A minibinder on the helices of a TetR family regulator

The surface this binder covers is a largely hydrophobic stretch of helices, with polar and charged residues at its edges and a loop running alongside. It belongs to a TetR family transcriptional regulator C-terminal domain-containing protein from Gammaproteobacteria. All structures and outcomes here are computational: a prediction, not an assay, decides each verdict.

The target sequence: MENLRVQSSSPVEALKGFIKQVVIDSQNEAPSCMCMLAKTVAELTDDQPELLSVAKNALKSVEDQFAQLIVEAQKKEEIDKSKDPQELARFLQIQITGLRVYAKTSDDNDPLEKMIDELFDHHPFQ

The starting binder: SSDIDRGFLRLLIRIARDFLKHGGLPDEIHRVLRDFLREAEEAERNDPDEEELERIVRRAMPAFI

Predicted complex (target, then binder):
Amino acid sequence: MENLRVQSSSPVEALKGFIKQVVIDSQNEAPSCMCMLAKTVAELTDDQPELLSVAKNALKSVEDQFAQLIVEAQKKEEIDKSKDPQELARFLQIQITGLRVYAKTSDDNDPLEKMIDELFDHHPFQ
Amino acid sequence: SSDIDRGFLRLLIRIARDFLKHGGLPDEIHRVLRDFLREAEEAERNDPDEEELERIVRRAMPAFI
């Protein structure tokens, strides 16, 4: 089985492996279908504004890391150079959240793996 | 690549440290972040190979993504 390292010269292949890891490979080991940081943000009370700010900054930092990978993919012509990498990163995080939820409802991972394999072949990434 | 995994690992370590500086974390989250940091910091001291690096990032990502 190939891992992110084996396909590391392609930012898109790294992203695919990463998404499969979170959506497919972890679904049977973790009961939650939501990022623990996002869940914490959603459940924090108003009396913890400093902690809420740290959580929001952390989620933004993950988005920024995805955007950096998308810029590298654009440089390698794997993703359309005219697209805004920050908007694509935001789209990607939203898709991962939906895919994690759907994976918990599914008995068969093959359709999800195929969707992830093709994710970057279509709009909005092309 | 190991460079991509190293970038994520460093990011996740920073995020975990930022959280752990602030009190008030739910017990489950506190435990997850502390366990991650223990494993990640030990690995960095031992110059992990690419498989170990990928494994650590792999196990941590559901908490952050």

The binder has 65 residues in three helices. Each candidate is built on the baseline, meaning the best design so far, and compared with it.

There is reason to expect that changing phenylalanine 8 to isoleucine makes binding much weaker. In the binder's first helix, Phe8 nestles among the target's Phe18, Gln65, Phe66 and Leu69. With isoleucine, the binder can no longer be placed reliably. The side chain is still hydrophobic, so the site probably needs the size or flat shape of the ring.

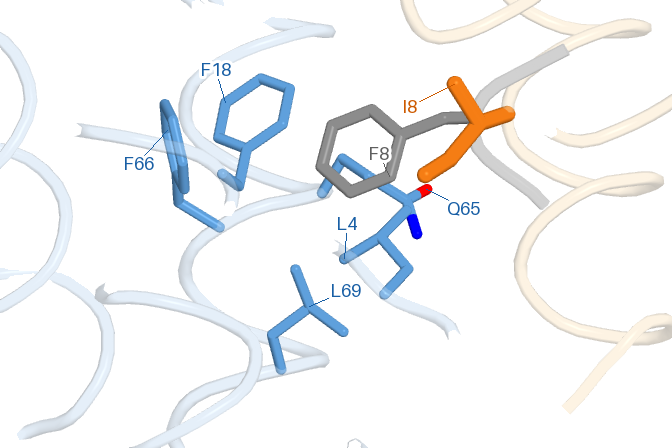
Phenylalanine 8 to isoleucine near the target's Phe18, Gln65, Phe66 and Leu69, with the old side chain gray, the new one orange and target residues blue. The close-ups each come from a single predicted structure, whose polar contacts are dashed; the description keeps to bonds found in a majority of the models.

The next candidate changes aspartate 18 to tryptophan, and its predicted binding is far weaker than the baseline's. The binder's Asp18, also in the first helix, only grazes the target's Val54, and the variant has no dependable binding position. A bulky ring may not fit here, though so slight a contact explains little.

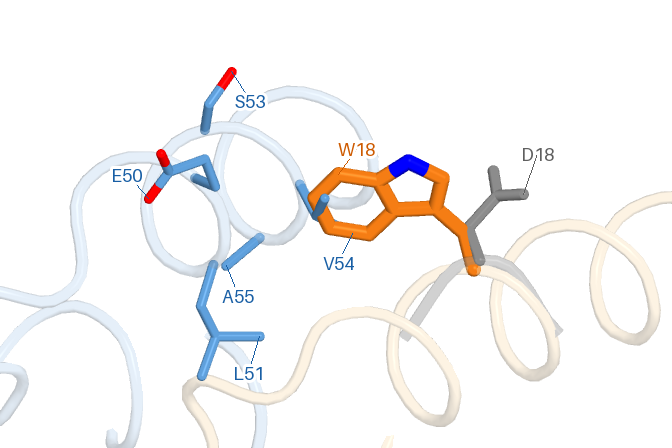
Aspartate 18 to tryptophan, overlaid on the baseline pose, near the target's Leu51, Ser53 and Val54.

A binder with phenylalanine 19 to lysine, glycine 24 to valine, valine 57 to aspartate and phenylalanine 64 to methionine is a much weaker predicted hit. In the baseline, Phe19 rests against the target's Leu37, Leu51, Val54 and Ala55, and the backbone of loop residue Gly24 hydrogen-bonds to the target's Gln48. The binder's Val57 and Phe64 touch the target only lightly. No trustworthy complex emerges. Putting charges beside hydrophobic surface is a plausible cause, but no single substitution can be blamed.

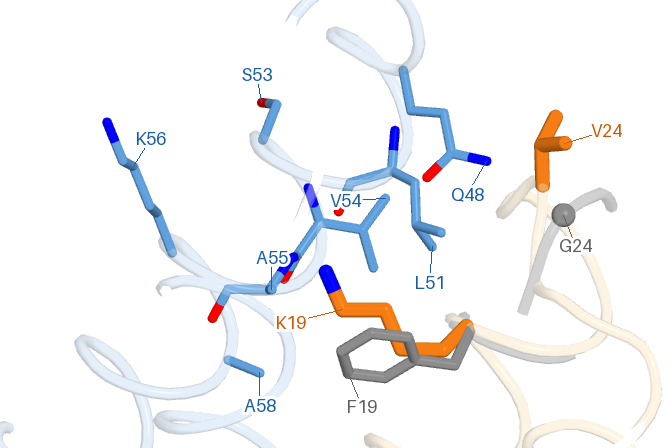
Phenylalanine 19 to lysine and glycine 24 to valine, overlaid on the baseline pose, near the target's Gln48, Leu51, Val54 and Ala55.

Changing phenylalanine 8 to glutamine is predicted to hurt binding badly. A polar amide replaces the ring beside the target's Phe18 and Phe66, and the binder's placement becomes uncertain. Together with the isoleucine result, this suggests the site wants a large aromatic side chain.

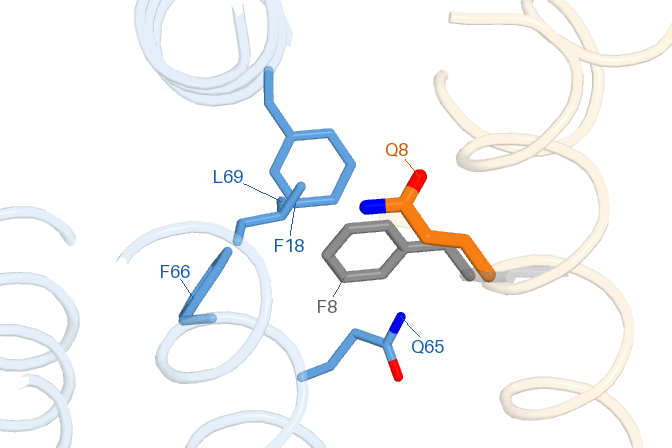
Phenylalanine 8 to glutamine, overlaid on the baseline pose, near the target's Phe18, Gln65, Phe66 and Leu69.

If the binder takes on leucine 11 to alanine, glutamate 50 to arginine, glutamate 54 to tyrosine and proline 62 to lysine, its predicted engagement is severely impaired. Leu11, in the first helix, lies against the target's Ser61, Val62 and Gln65. In the third helix, Glu50 forms a salt bridge with the target's Arg5, Glu54 touches its Asn3, and the Pro62 backbone hydrogen-bonds to its Arg100. The variant finds no convincing position. Lost packing and a reversed charge could both contribute.

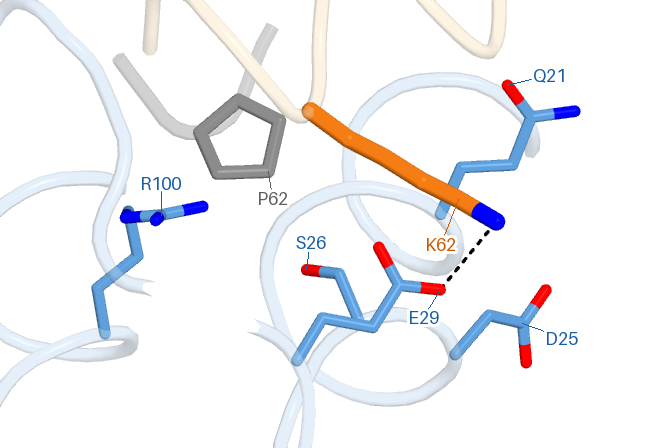
Proline 62 to lysine near the target's Asp25, Ser26, Glu29 and Arg100.

Versus the baseline, the candidate with isoleucine 15 to tryptophan, valine 32 to leucine, arginine 58 to asparagine and isoleucine 65 to valine is predicted to be a far weaker binder. In the baseline, Ile15 meets the target's Ala58, Arg58 leans on its Gln21, and the terminal Ile65 reaches its Val22, Val62, Phe66 and Ile96. The binder's Val32 makes no consistent contact. The new complex is too uncertain to read. Crowding by the tryptophan is one possibility, but the effects cannot be separated.

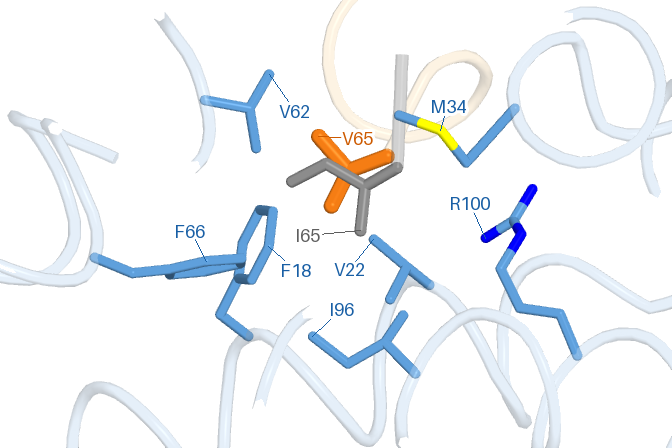
Isoleucine 65 to valine near the target's Val22, Val62, Phe66 and Ile96.

There is reason to expect that methionine 61 to serine leaves binding about as strong as before. Met61, in the binder's third helix, lies on the target's Phe18, while serine only brushes the target's Phe18, Gln21 and Val22. The methionine's contact appears dispensable, but with nothing gained, the baseline stays.

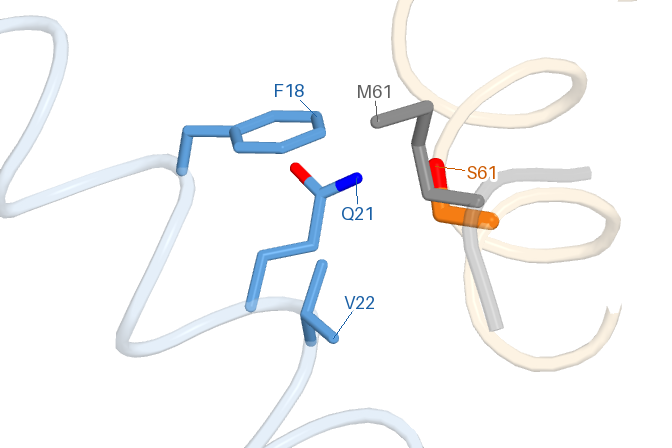
Methionine 61 to serine near the target's Phe18, Gln21 and Val22.

For glutamate 50 to leucine, predicted binding is weaker than the baseline's. Leucine cannot form the salt bridge to the target's Arg5 and makes no lasting contact in its place. The negative charge seems useful, which also fits the earlier candidate carrying arginine here.

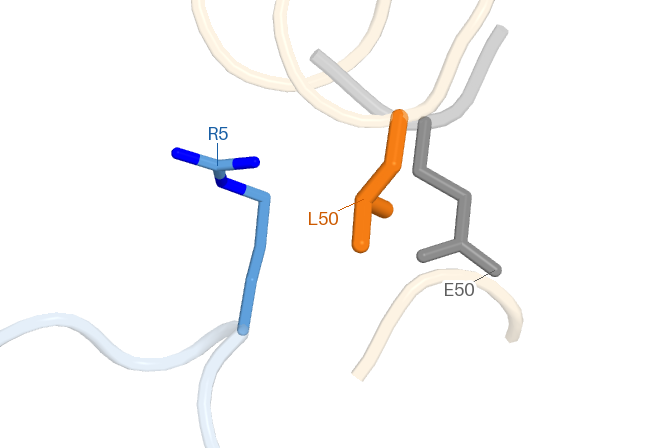
Glutamate 50 to leucine near the target's Arg5.

A binder with leucine 25 to arginine is a much weaker predicted hit. Leu25, in the loop after the binder's first helix, covers the target's Leu51. With arginine, no reliable arrangement appears, perhaps because a charged group is a poor partner for that hydrophobic side chain.

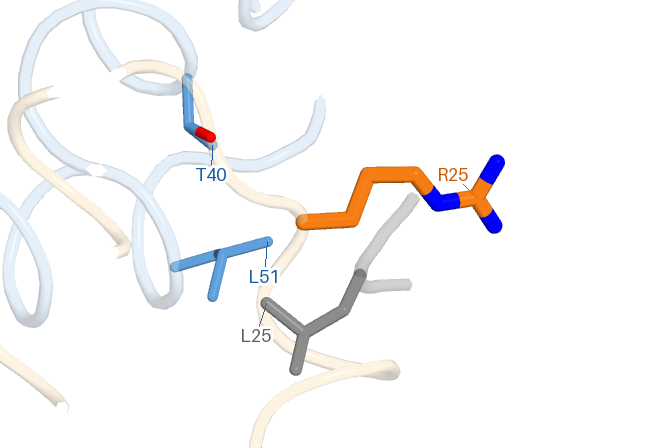
Leucine 25 to arginine, overlaid on the baseline pose, near the target's Thr40 and Leu51.

Changing phenylalanine 19 to glutamine is expected to hurt binding greatly. The ring that covers the target's Leu37, Leu51, Val54 and Ala55 gives way to a polar group, and the binder loses its well-defined position. This patch offers an amide few hydrogen-bonding partners, which probably makes burying one costly.

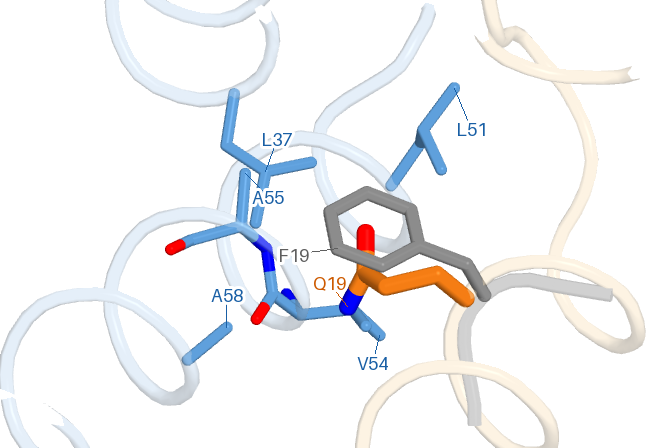
Phenylalanine 19 to glutamine, overlaid on the baseline pose, near the target's Leu37, Leu51, Val54 and Ala55.

If the binder takes on serine 2 to histidine, its predicted engagement is impaired. At the start of the first helix, neither side chain keeps hold of the target, so the contacts do not explain the loss.

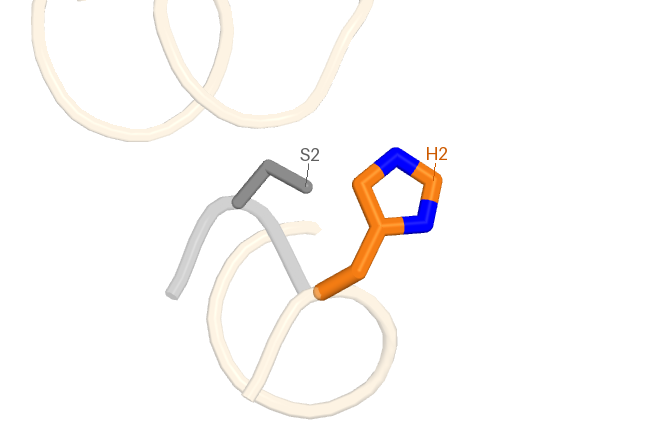
Serine 2 to histidine, with no target residue close enough to be drawn.

Versus the baseline, the phenylalanine 19 to tyrosine variant is predicted to be by far the weaker binder. It adds only a hydroxyl to the ring facing the target's Leu37, Leu51, Val54 and Ala55, yet the binder's position becomes doubtful. Lysine, glutamine and tyrosine all bring polar atoms here, suggesting that the patch needs a fully nonpolar partner.

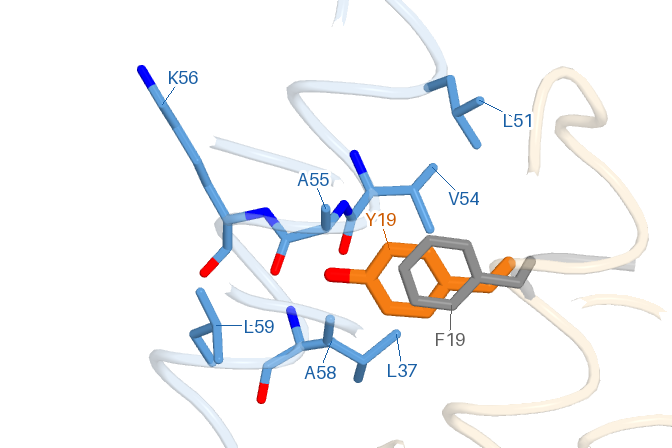
Phenylalanine 19 to tyrosine, overlaid on the baseline pose, near the target's Leu37, Leu51, Val54 and Ala55.

There is reason to expect that isoleucine 4 to glutamine makes binding weaker. Ile4, early in the binder's first helix, touches the target's Ala14 and Leu69, and glutamine keeps only Leu69. The binder's Phe8 also loses the target's Phe18 and Phe66, although its Phe19 picks up the target's Thr40. Isoleucine may help seat the neighboring ring.

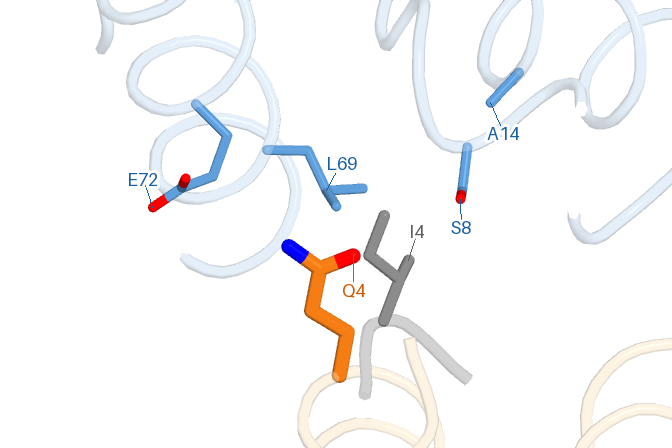
Isoleucine 4 to glutamine near the target's Ala14 and Leu69.

For aspartate 5 to tyrosine, predicted binding is stronger than the baseline's. Asp5, in the binder's first helix, has no regular partner on the target, whereas tyrosine settles against the target's Phe18. The added aromatic contact likely extends the hydrophobic interface. This candidate becomes the baseline.

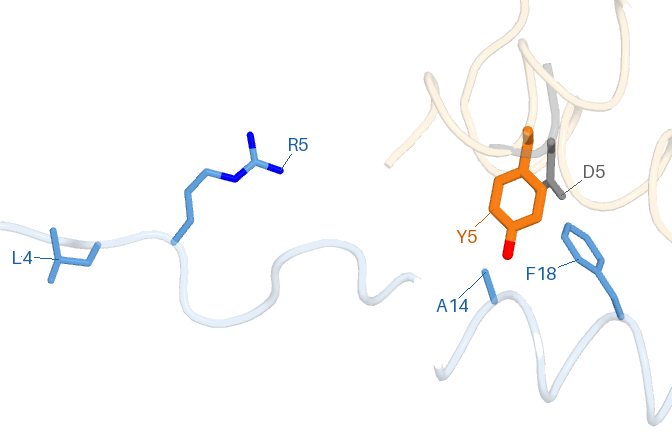
Aspartate 5 to tyrosine near the target's Ala14 and Phe18.

A binder with phenylalanine 64 to tryptophan is a much weaker predicted hit. At the end of the binder's third helix, Phe64 now rests on the target's Leu37, and tryptophan touches both that residue and the target's Met36. The larger ring may be awkward to accommodate, but the contacts alone do not account for the drop.

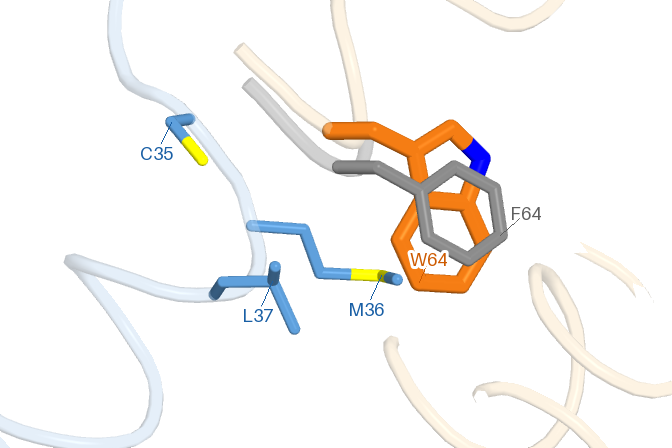
Phenylalanine 64 to tryptophan near the target's Cys35, Met36 and Leu37.

Changing alanine 63 to arginine is predicted to help binding. In the baseline, third-helix Ala63 only skims the target's Cys35, Met36 and Leu37. Arginine forms a salt bridge with Glu29 in the target's loop, and its backbone hydrogen-bonds to that of the target's Met36. The binder's Arg58 also gains a salt bridge with the target's Asp25, while some contacts fade, including binder Ile65 with target Phe66. Positive charge seems to suit this acidic edge, and Arg63 joins Tyr5 in the baseline.

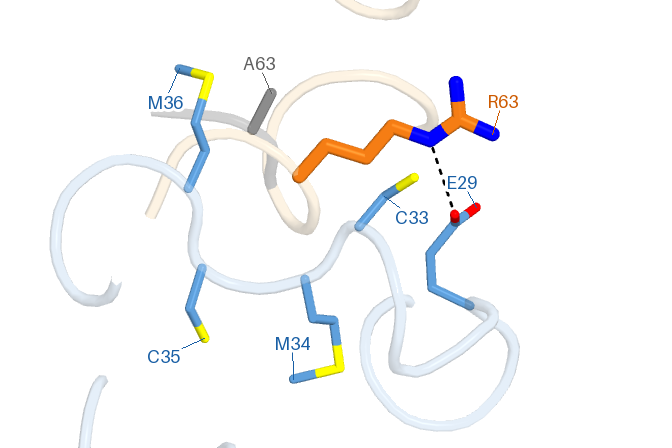
Alanine 63 to arginine near the target's Glu29, Cys35 and Met36.

If the binder takes on isoleucine 4 to valine, its predicted engagement is severely impaired. Ile4 now touches the target's Ala14, Phe18 and Leu69, and the shorter valine loses Ala14. The whole binder shifts: its Ile29 gains the target's Cys33 and Leu37, but its Leu33 leaves the target's Met36 and its Arg58 loses packing against the target's Asp25. One methyl group may be helping to set the binder's position.

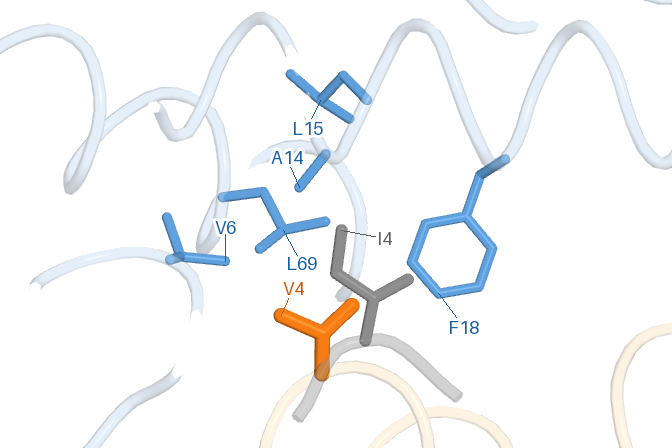
Isoleucine 4 to valine near the target's Ala14, Leu15, Phe18 and Leu69.

Versus the baseline, the candidate with glycine 7 to alanine, proline 62 to valine, phenylalanine 64 to isoleucine and isoleucine 65 to valine is predicted to be the stronger binder. Ala7, like the glycine, just grazes the target's Gln65, though alanine generally favors a helix. The binder's Val62 keeps proline's contacts with the target's Asp25, Ser26 and Glu29, and its backbone bonds to the target's Cys35 and Arg100. Ile64 rests on the target's Leu37 and pairs its backbone with both Met36 and Leu37, where phenylalanine pairs only with Leu37. Val65 retains the target's Val62 but gives up its Leu37 and Arg100.

Elsewhere, the binder's Arg63 gains a backbone bond to the target's Cys35, its Ile4 reaches the target's Leu15, and its Phe8 regains the target's Leu69. Better backbone pairing may underlie the gain, but no substitution can be credited alone, and Val65 also appears in an earlier, weaker candidate. All four enter the baseline.

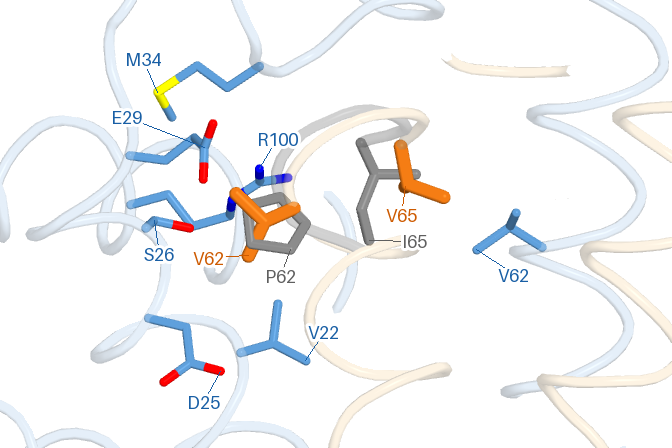
Proline 62 to valine and isoleucine 65 to valine near the target's Asp25, Ser26, Glu29, Val62 and Arg100.

There is reason to expect that isoleucine 4 to valine, made on this new baseline, makes binding weaker. Isoleucine spans the target's Leu15, Phe18 and Leu69, while valine reaches only Leu69. The binder's Val62 gains the target's Val22, apparently without making up the difference. As with glutamine, the replacement seems to fill this hydrophobic site less well.

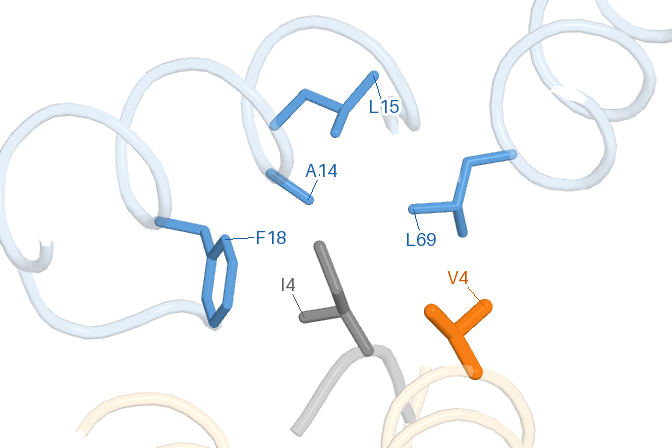
Isoleucine 4 to valine near the target's Leu15, Phe18 and Leu69.

The best design overall carries Tyr5, Ala7, Val62, Arg63, Ile64 and Val65. Its modelled interface is confident, and its predicted binding is far stronger than that of the starting design.

Its sequence: SSDIYRAFLRLLIRIARDFLKHGGLPDEIHRVLRDFLREAEEAERNDPDEEELERIVRRAMVRIV

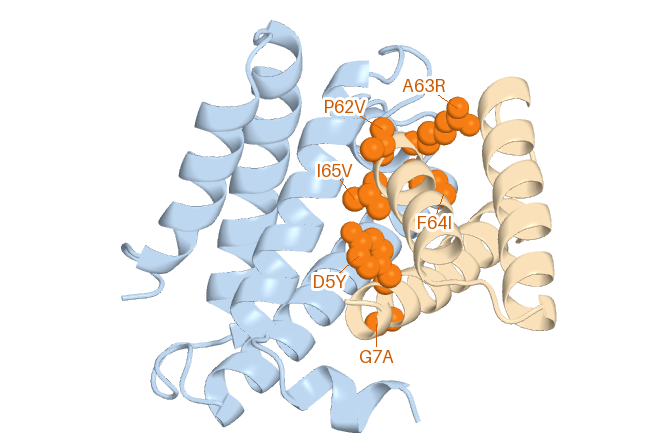
The final complex, with the target pale blue, the binder pale orange and the side chains that differ from the start as orange spheres.

The predictions favor a binder whose first helix covers the target's hydrophobic face with closely fitted side chains. At one end, they favor isoleucine at binder position 4 and phenylalanine at 8, against the target's Phe18 and Leu69, plus tyrosine at 5, which in the final model also hydrogen-bonds to the target's Gln21. At the other end, they favor phenylalanine at 19 and leucine at 25 around the target's Leu51. The binder's Leu11 and Ile15 lie between, though neither is tested alone.

In the third helix, the predictions favor arginine at 63 facing the target's Glu29, with Arg58 meeting the target's Asp25 and binder positions 62 to 64 pairing their backbone with the target's Cys35 to Leu37. Glutamate at 50 looks worth keeping, while position 61 tolerates serine. The models argue against smaller or polar side chains at binder positions 4 and 8, polar groups at 19, positive charge at 25, histidine at 2, and tryptophan at 18 or 64.